The target is a bacterial sulfurtransferase, and the binder is a helical miniprotein of 83 residues. All structures and binding effects here are computed with a model rather than measured.

Target sequence: MQTNPFAIRTEYVDVDGKPVATDQEGYIQDMSQWSEGFARAQAAKEGLELTSEHWDVIHYIRAHYEKHSVQAQVRDMIKHFAKTWGPEHGNNRHLHDIFPKGGPQKQGNRLAGVRRTKGEH

Starting binder: MSEYEELYEEIRRVAERLVENWDGDEDENELFTEFFERFARNYRRWRRRNGGRASSEYMEELLDRLFQLFDQLLREKQRRRRQ

In silico complex, binder last:
Amino acid sequence: MQTNPFAIRTEYVDVDGKPVATDQEGYIQDMSQWSEGFARAQAAKEGLELTSEHWDVIHYIRAHYEKHSVQAQVRDMIKHFAKTWGPEHGNNRHLHDIFPKGGPQKQGNRLAGVRRTKGEH
Amino acid sequence: MSEYEELYEEIRRVAERLVENWDGDEDENELFTEFFERFARNYRRWRRRNGGRASSEYMEELLDRLFQLFDQLLREKQRRRRQ
Repeated sequence: MQTNPFAIRTEYVDVDGKPVATDQEGYIQDMSQWSEGFARAQAAKEGLELTSEHWDVIHYIRAHYEKHSVQAQVRDMIKHFAKTWGPEHGNNRHLHDIFPKGGPQKQGNRLAGVRRTKGEH
Repeated sequence: MSEYEELYEEIRRVAERLVENWDGDEDENELFTEFFERFARNYRRWRRRNGGRASSEYMEELLDRLFQLFDQLLREKQRRRRQ
């Protein structure tokens, strides 16, 4: 089959001179192509400067997905980051503050290269 | 009573009030995030009152106790509402 009428529209993010495919919202299409360079390039496209806290969340999301084969929920992130950052930063408000374009789940998943889940809006 | 036990008791009371006032229509995840926002505010107040942060070891234990407490209170509230 050469075409699929339900195929996700492909966009590209330049990662050190190499195009990496995403969908129209910025979710990576092939998770094996993820790199920290992808995270930086996608963040720049979304107008976000990555800090150590952003990297902590990105790495958490990737590790969580690698271990559990499902996306991390905000509650999982709060439980983790309350311990590592302290409860004054490891909370829902702060996580949404640092990921302003859809919160830690949507923006964080895009930057972490975790593919779009079916049915998520 | 130690300052650490004071912190747990203050936050336990917050959890109890929040779950007791929960009307059952609010999503459990939203209730959890509200509880934790209140915990964060209470901890900040406690930290200022006591001149410093809780130790990392105690904070990890406290968080585990609070997560368990919140789940217990929520399940008991849900059971009562269904009866």

The site combines helical target residues (V74, R75, I78, K79, A82, K83, N92) with loop residues (Q73, P87, E88, G90, N91). The binder meets it with its second and third helices. Each mutant is compared with the parent, the best design up to that point.

## Mutant 1: W46→V and R47→K

With W46→V and R47→K, predicted binding seems stronger than the parent's. Position 46 makes no steady target contact with either side chain, and lysine keeps the salt bridge that arginine made to target E88. Elsewhere, binder E28 and D71 gain salt bridges to target R75 and K79 respectively, while binder E37 stops packing on N91. The new bridges may account for the gain, but neither mutation can be credited alone. Both carry forward.

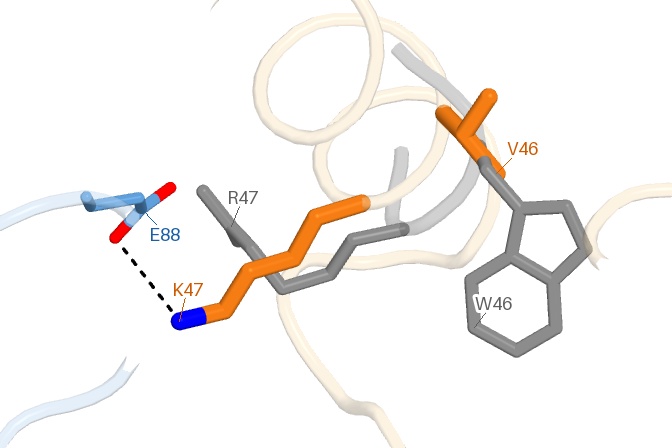
W46→V and R47→K with target E88, showing old side chains in gray, new ones in orange and target residues in blue. Each close-up shows one of several predicted models, with close polar atoms joined by dashes; some don't hold up in repeat predictions, and the text doesn't count them.

## Mutant 2: N29→Q and F32→Q

Relative to the parent, N29→Q with F32→Q makes predicted binding deteriorate sharply. In the parent, N29 hydrogen-bonds to target Q73, and F32 lies against I78 and the long side chains of R75 and K79. The mutant cannot be placed reliably. Glutamine is probably a poor substitute for a ring on that greasy surface, though position 29 may contribute. Both are dropped.

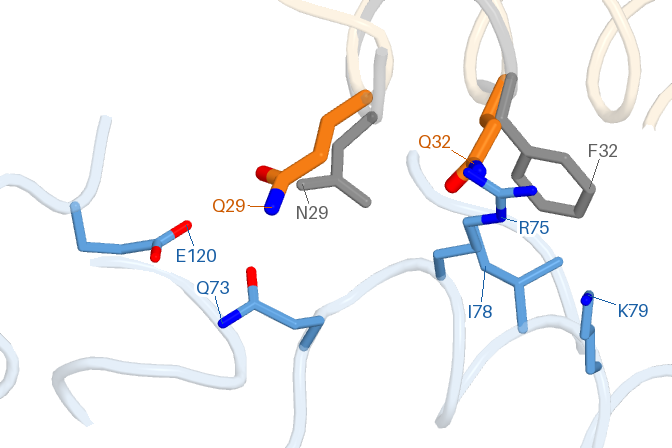
N29→Q and F32→Q laid onto the parent's pose, with target Q73, R75, I78 and K79.

## Mutant 3: F39→L

The modelled interface for F39→L is likely worse than the parent's. Leucine still touches target P87, but binder E37 loses its hydrogen bonds to the backbone of N92 and R93. Aromatic rings stack well on proline, so phenylalanine may seat this helix better. F39 stays.

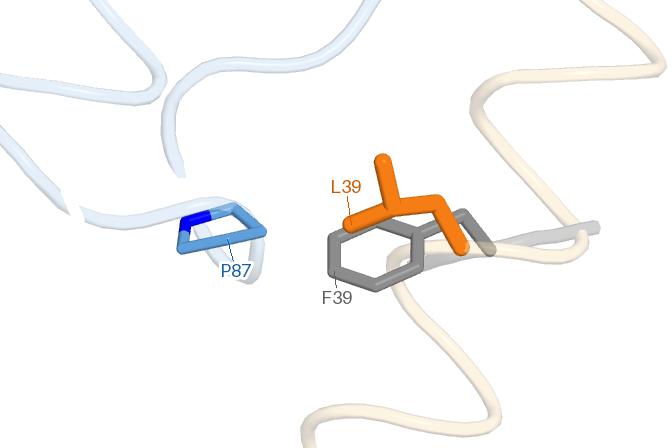
F39→L with target P87.

## Mutant 4: T33→N and D71→Y

Predicted binding for T33→N with D71→Y seems far weaker than for the parent. T33 packs against target I78 and N92, and D71 pairs with R75 and K79. With both replaced, no dependable pose emerges. Tyrosine removes a complementary charge and asparagine removes a methyl group, so either could be responsible. Neither is kept.

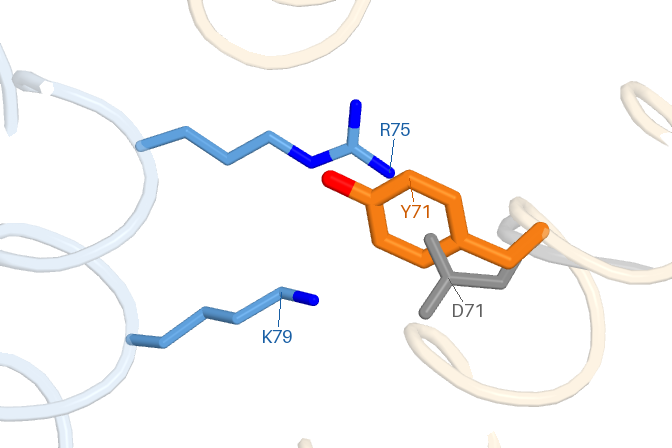
D71→Y laid onto the parent's pose, with target R75 and K79.

## Mutant 5: N29→K

On making N29→K, predicted binding falls far below the parent's. Asparagine hydrogen-bonds to target Q73, whereas the lysine mutant has no reliable placement. Lysine cannot accept a hydrogen bond and brings positive charge near target R75, and both plausibly count against it. The parent stands.

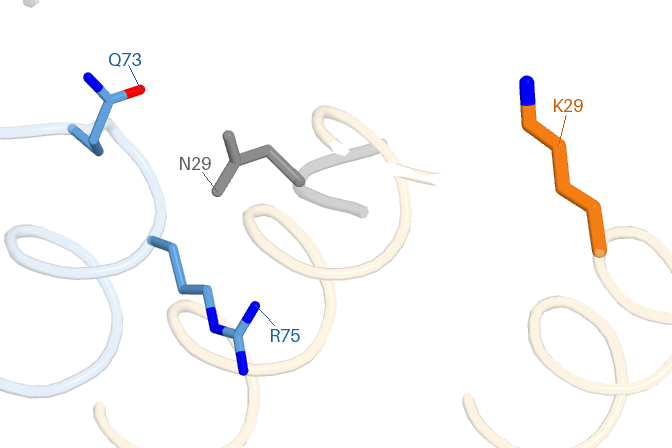
N29→K laid onto the parent's pose, with target Q73 and R75.

## Mutant 6: F36→K and A40→Y

For F36→K with A40→Y, the computed interface is likely much poorer than the parent's. F36 covers the hydrophobic patch of target I78, A82 and P87, while A40 only grazes P87 and N91. The mutant's position on the target is uncertain. Burying a charge and crowding in a large ring are both plausible causes, and the pair is discarded.

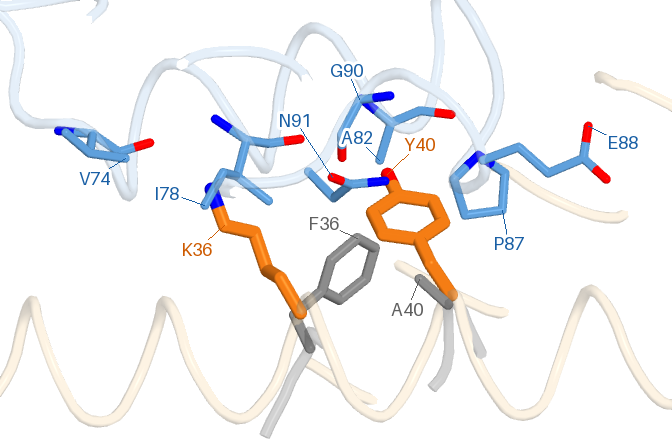
F36→K and A40→Y laid onto the parent's pose, with target I78, A82, P87 and N91.

## Mutant 7: E37→D and F70→H

The E37→D and F70→H mutant seems, in the prediction, to bind far more weakly than the parent. E37 reaches the backbone of target N92 and R93, and F70 rests on R75. No convincing pose survives the change. Aspartate may be too short, or histidine too polar, but this mutant cannot separate the two. Both are dropped.

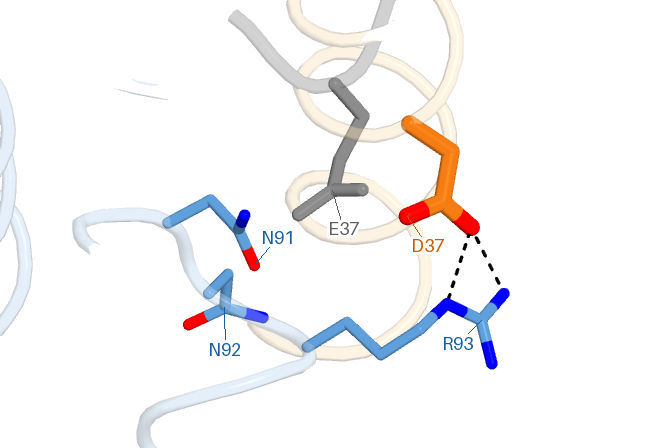
E37→D with target N91, N92 and R93.

## Mutant 8: Y43→M and L63→M

Against the parent, Y43→M with L63→M weakens predicted binding. Y43 spans target P87 and E88, but methionine reaches only P87. M63 keeps leucine's contacts with A82 and K83 and adds P87. That addition may not repay the loss of the ring and the cost of ordering two flexible side chains. The parent stays.

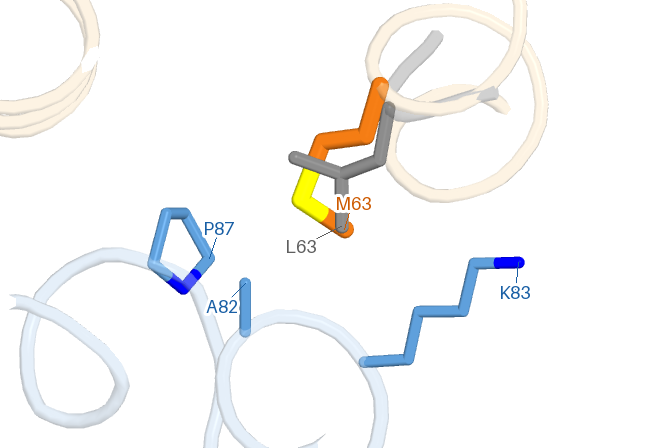
L63→M with target A82, K83 and P87.

## Mutant 9: N29→E and T33→V

The modelled interface for N29→E with T33→V is likely better than the parent's. Position 29 trades its hydrogen bond to target Q73 for one to the V74 backbone, and packs against both residues. A carboxylate is a good acceptor for a backbone NH and should suit the neighbourhood of R75. Valine, similar to threonine in shape but nonpolar, keeps the N92 contact and loses I78. Their separate shares are unknown, and both enter the new parent.

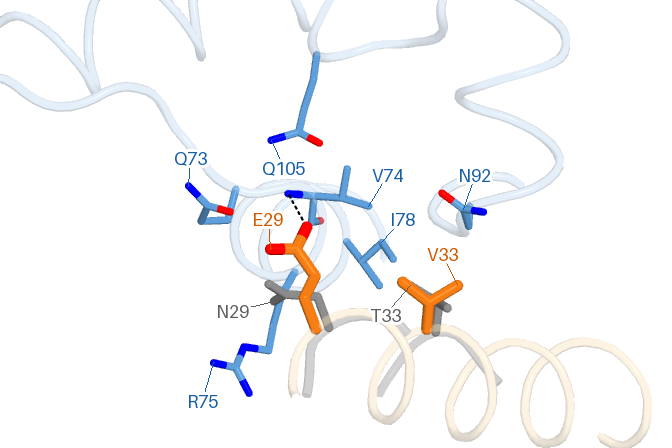
N29→E and T33→V with target Q73, V74, R75, I78 and N92.

## Mutant 10: E60→K

Predicted binding strength for E60→K seems about level with the parent's. Both side chains pack against target K83. The tolerance of a charge reversal suggests that this contact relies on the aliphatic stem more than the tip. E60 is retained.

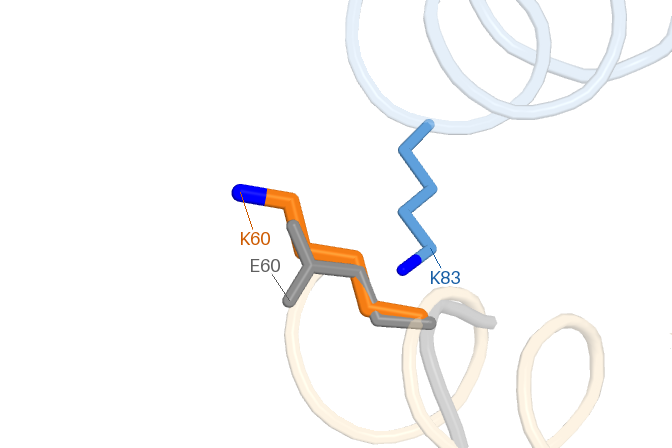
E60→K with target K83.

## Mutant 11: E29→L

With E29→L, predicted binding deteriorates greatly relative to the parent. Glutamate packs on target Q73 and V74 and hydrogen-bonds to the V74 backbone, while leucine leaves the binder without a settled pose. Together with the lysine result, this suggests that position 29 needs a hydrogen-bond acceptor. E29 stays.

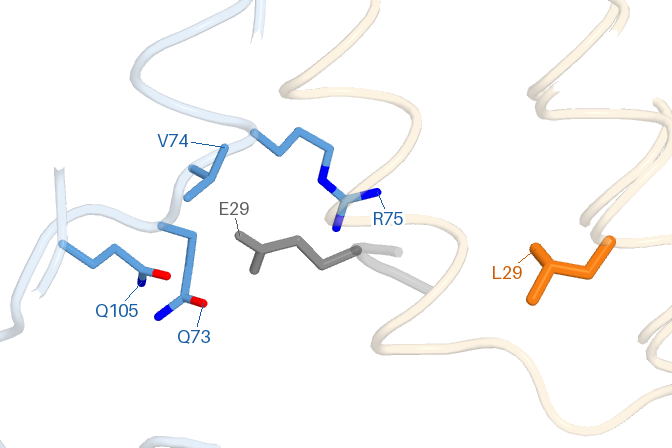
E29→L laid onto the parent's pose, with target Q73, V74 and R75.

## Mutant 12: E37→K

For E37→K, the computed interface is likely worse than the parent's. Glutamate packs on target N92 and hydrogen-bonds to the backbone of N92 and R93, but lysine makes no lasting contact, perhaps because R93 repels it. Binder K47 also stops packing on E88, although D71 gains a bridge to R75. The mutation is dropped.

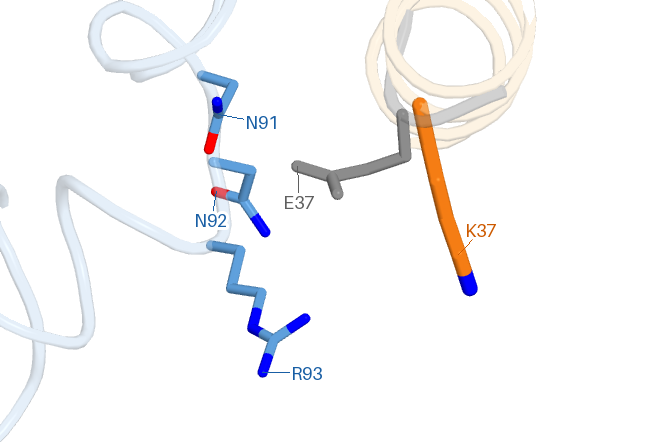
E37→K with target N91, N92 and R93.

## Mutant 13: E34→R and E60→G

Predicted binding for E34→R with E60→G seems weaker than for the parent. Position 34 has no steady target contact either way, and glycine scarcely reaches target K83. Binder E29 and D71 gain interactions with R75, while E37 loses its hydrogen bond to N92 and K47 its packing on E88. Glycine removes the stem and tends to loosen helices, a plausible cause, though R34 cannot be excluded. Neither is kept.

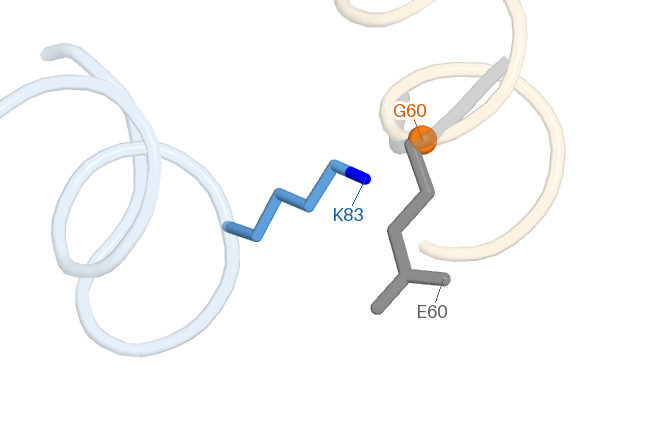
E60→G with target K83.

## Mutant 14: D64→S

Relative to the parent, D64→S cuts predicted binding heavily. The salt bridge to target K83 becomes a hydrogen bond from neutral serine. Binder F67 gains a contact with K83, and K47 stops packing on E88. The size of the drop suggests that K83 needs a charged partner here, so D64 stays.

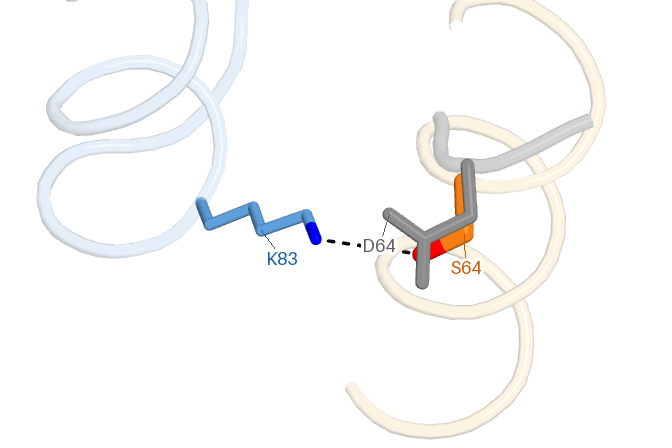
D64→S with target K83.

## Mutant 15: A40→V

The modelled interface for A40→V is likely better than the parent's. Alanine touches target N91, whereas valine packs on P87, probably filling out the hydrophobic cover around the proline. Binder R44 gains a salt bridge to E88, while K47 loses its packing there. E37 also gives up its backbone hydrogen bonds to N92 and R93, so these appear dispensable in this setting. V40 carries forward.

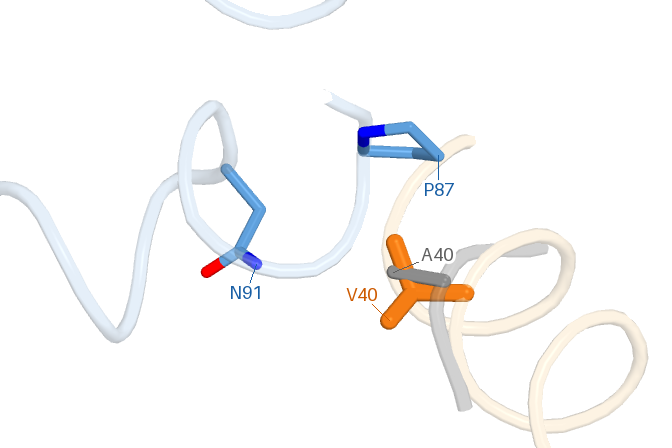
A40→V with target P87 and N91.

## Mutant 16: E29→L and D64→Y

With E29→L and D64→Y, predicted binding seems far weaker than the parent's. The pair removes the groups that bond to the target's V74 backbone and to K83, and no trustworthy pose remains. E29→L was damaging alone, so this says little about tyrosine at 64. Both are dropped.

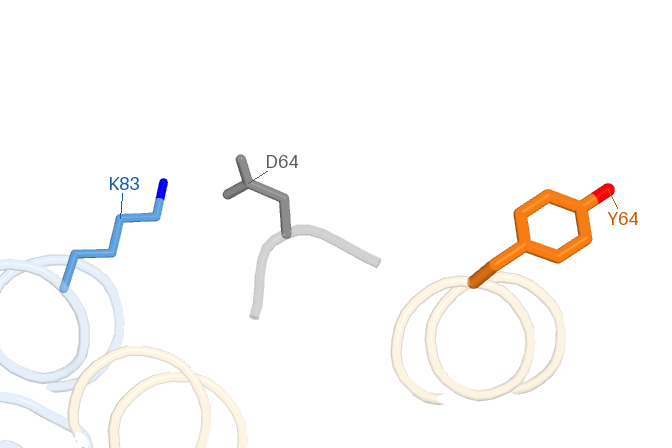
D64→Y laid onto the parent's pose, with target K83.

## Mutant 17: F32→H and F39→L

Compared with the parent, F32→H with F39→L makes predicted binding deteriorate severely. F32 lies on target R75, I78 and K79, and F39 on P87, but the mutant cannot be positioned with confidence. F39→L alone cost less and kept its pose in an earlier parent, which suggests that the smaller, more polar histidine adds to the damage. The parent is unchanged.

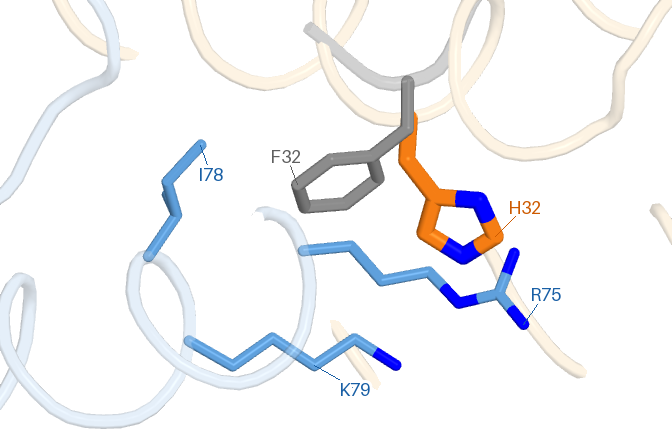
F32→H laid onto the parent's pose, with target R75, I78 and K79.

## What the target wants

The best design is mutant 15, carrying N29→E, T33→V, A40→V, W46→V and R47→K. Its interface is modelled with confidence, and its predicted binding is far better than the starting binder's.

Final binder: MSEYEELYEEIRRVAERLVENWDGDEDEEELFVEFFERFVRNYRRVKRRNGGRASSEYMEELLDRLFQLFDQLLREKQRRRRQ

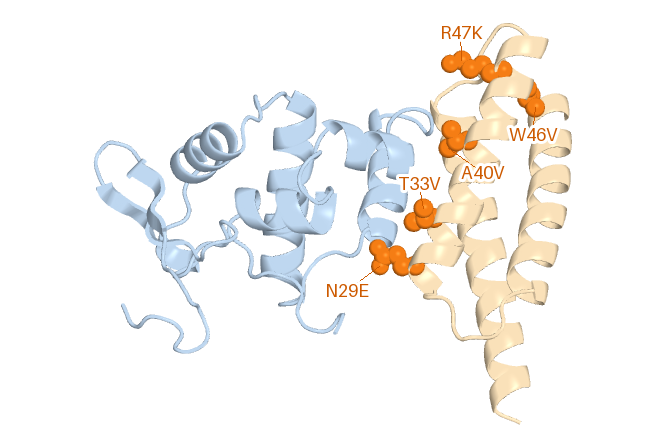
The whole final complex, with the target pale blue, the binder pale orange and side chains that differ from the start as orange spheres.

The predictions favor a hydrophobic centre on the binder: F32 against target R75, I78 and K79, F36 across I78, A82 and P87, and F39, V40 and Y43 around P87. Binder M59, L63 and F67 extend this cover, and V33 meets N92. Single mutations support phenylalanine over leucine at 39 and valine over alanine at 40, while the case for the other rings rests on contacts and paired changes.

Around that centre, they favor complementary polar groups: an acceptor at 29, with glutamate reaching the target's V74 backbone, acids at 64 and 71 facing K83 and K79, and basic residues at 44 and 47 facing E88. Position 60 takes either charge, though glycine there is suspect. The changes to avoid, on these predictions, are lysine or leucine at 29, lysine at 37, loss of the charge at 64, and polar replacements for the central phenylalanines.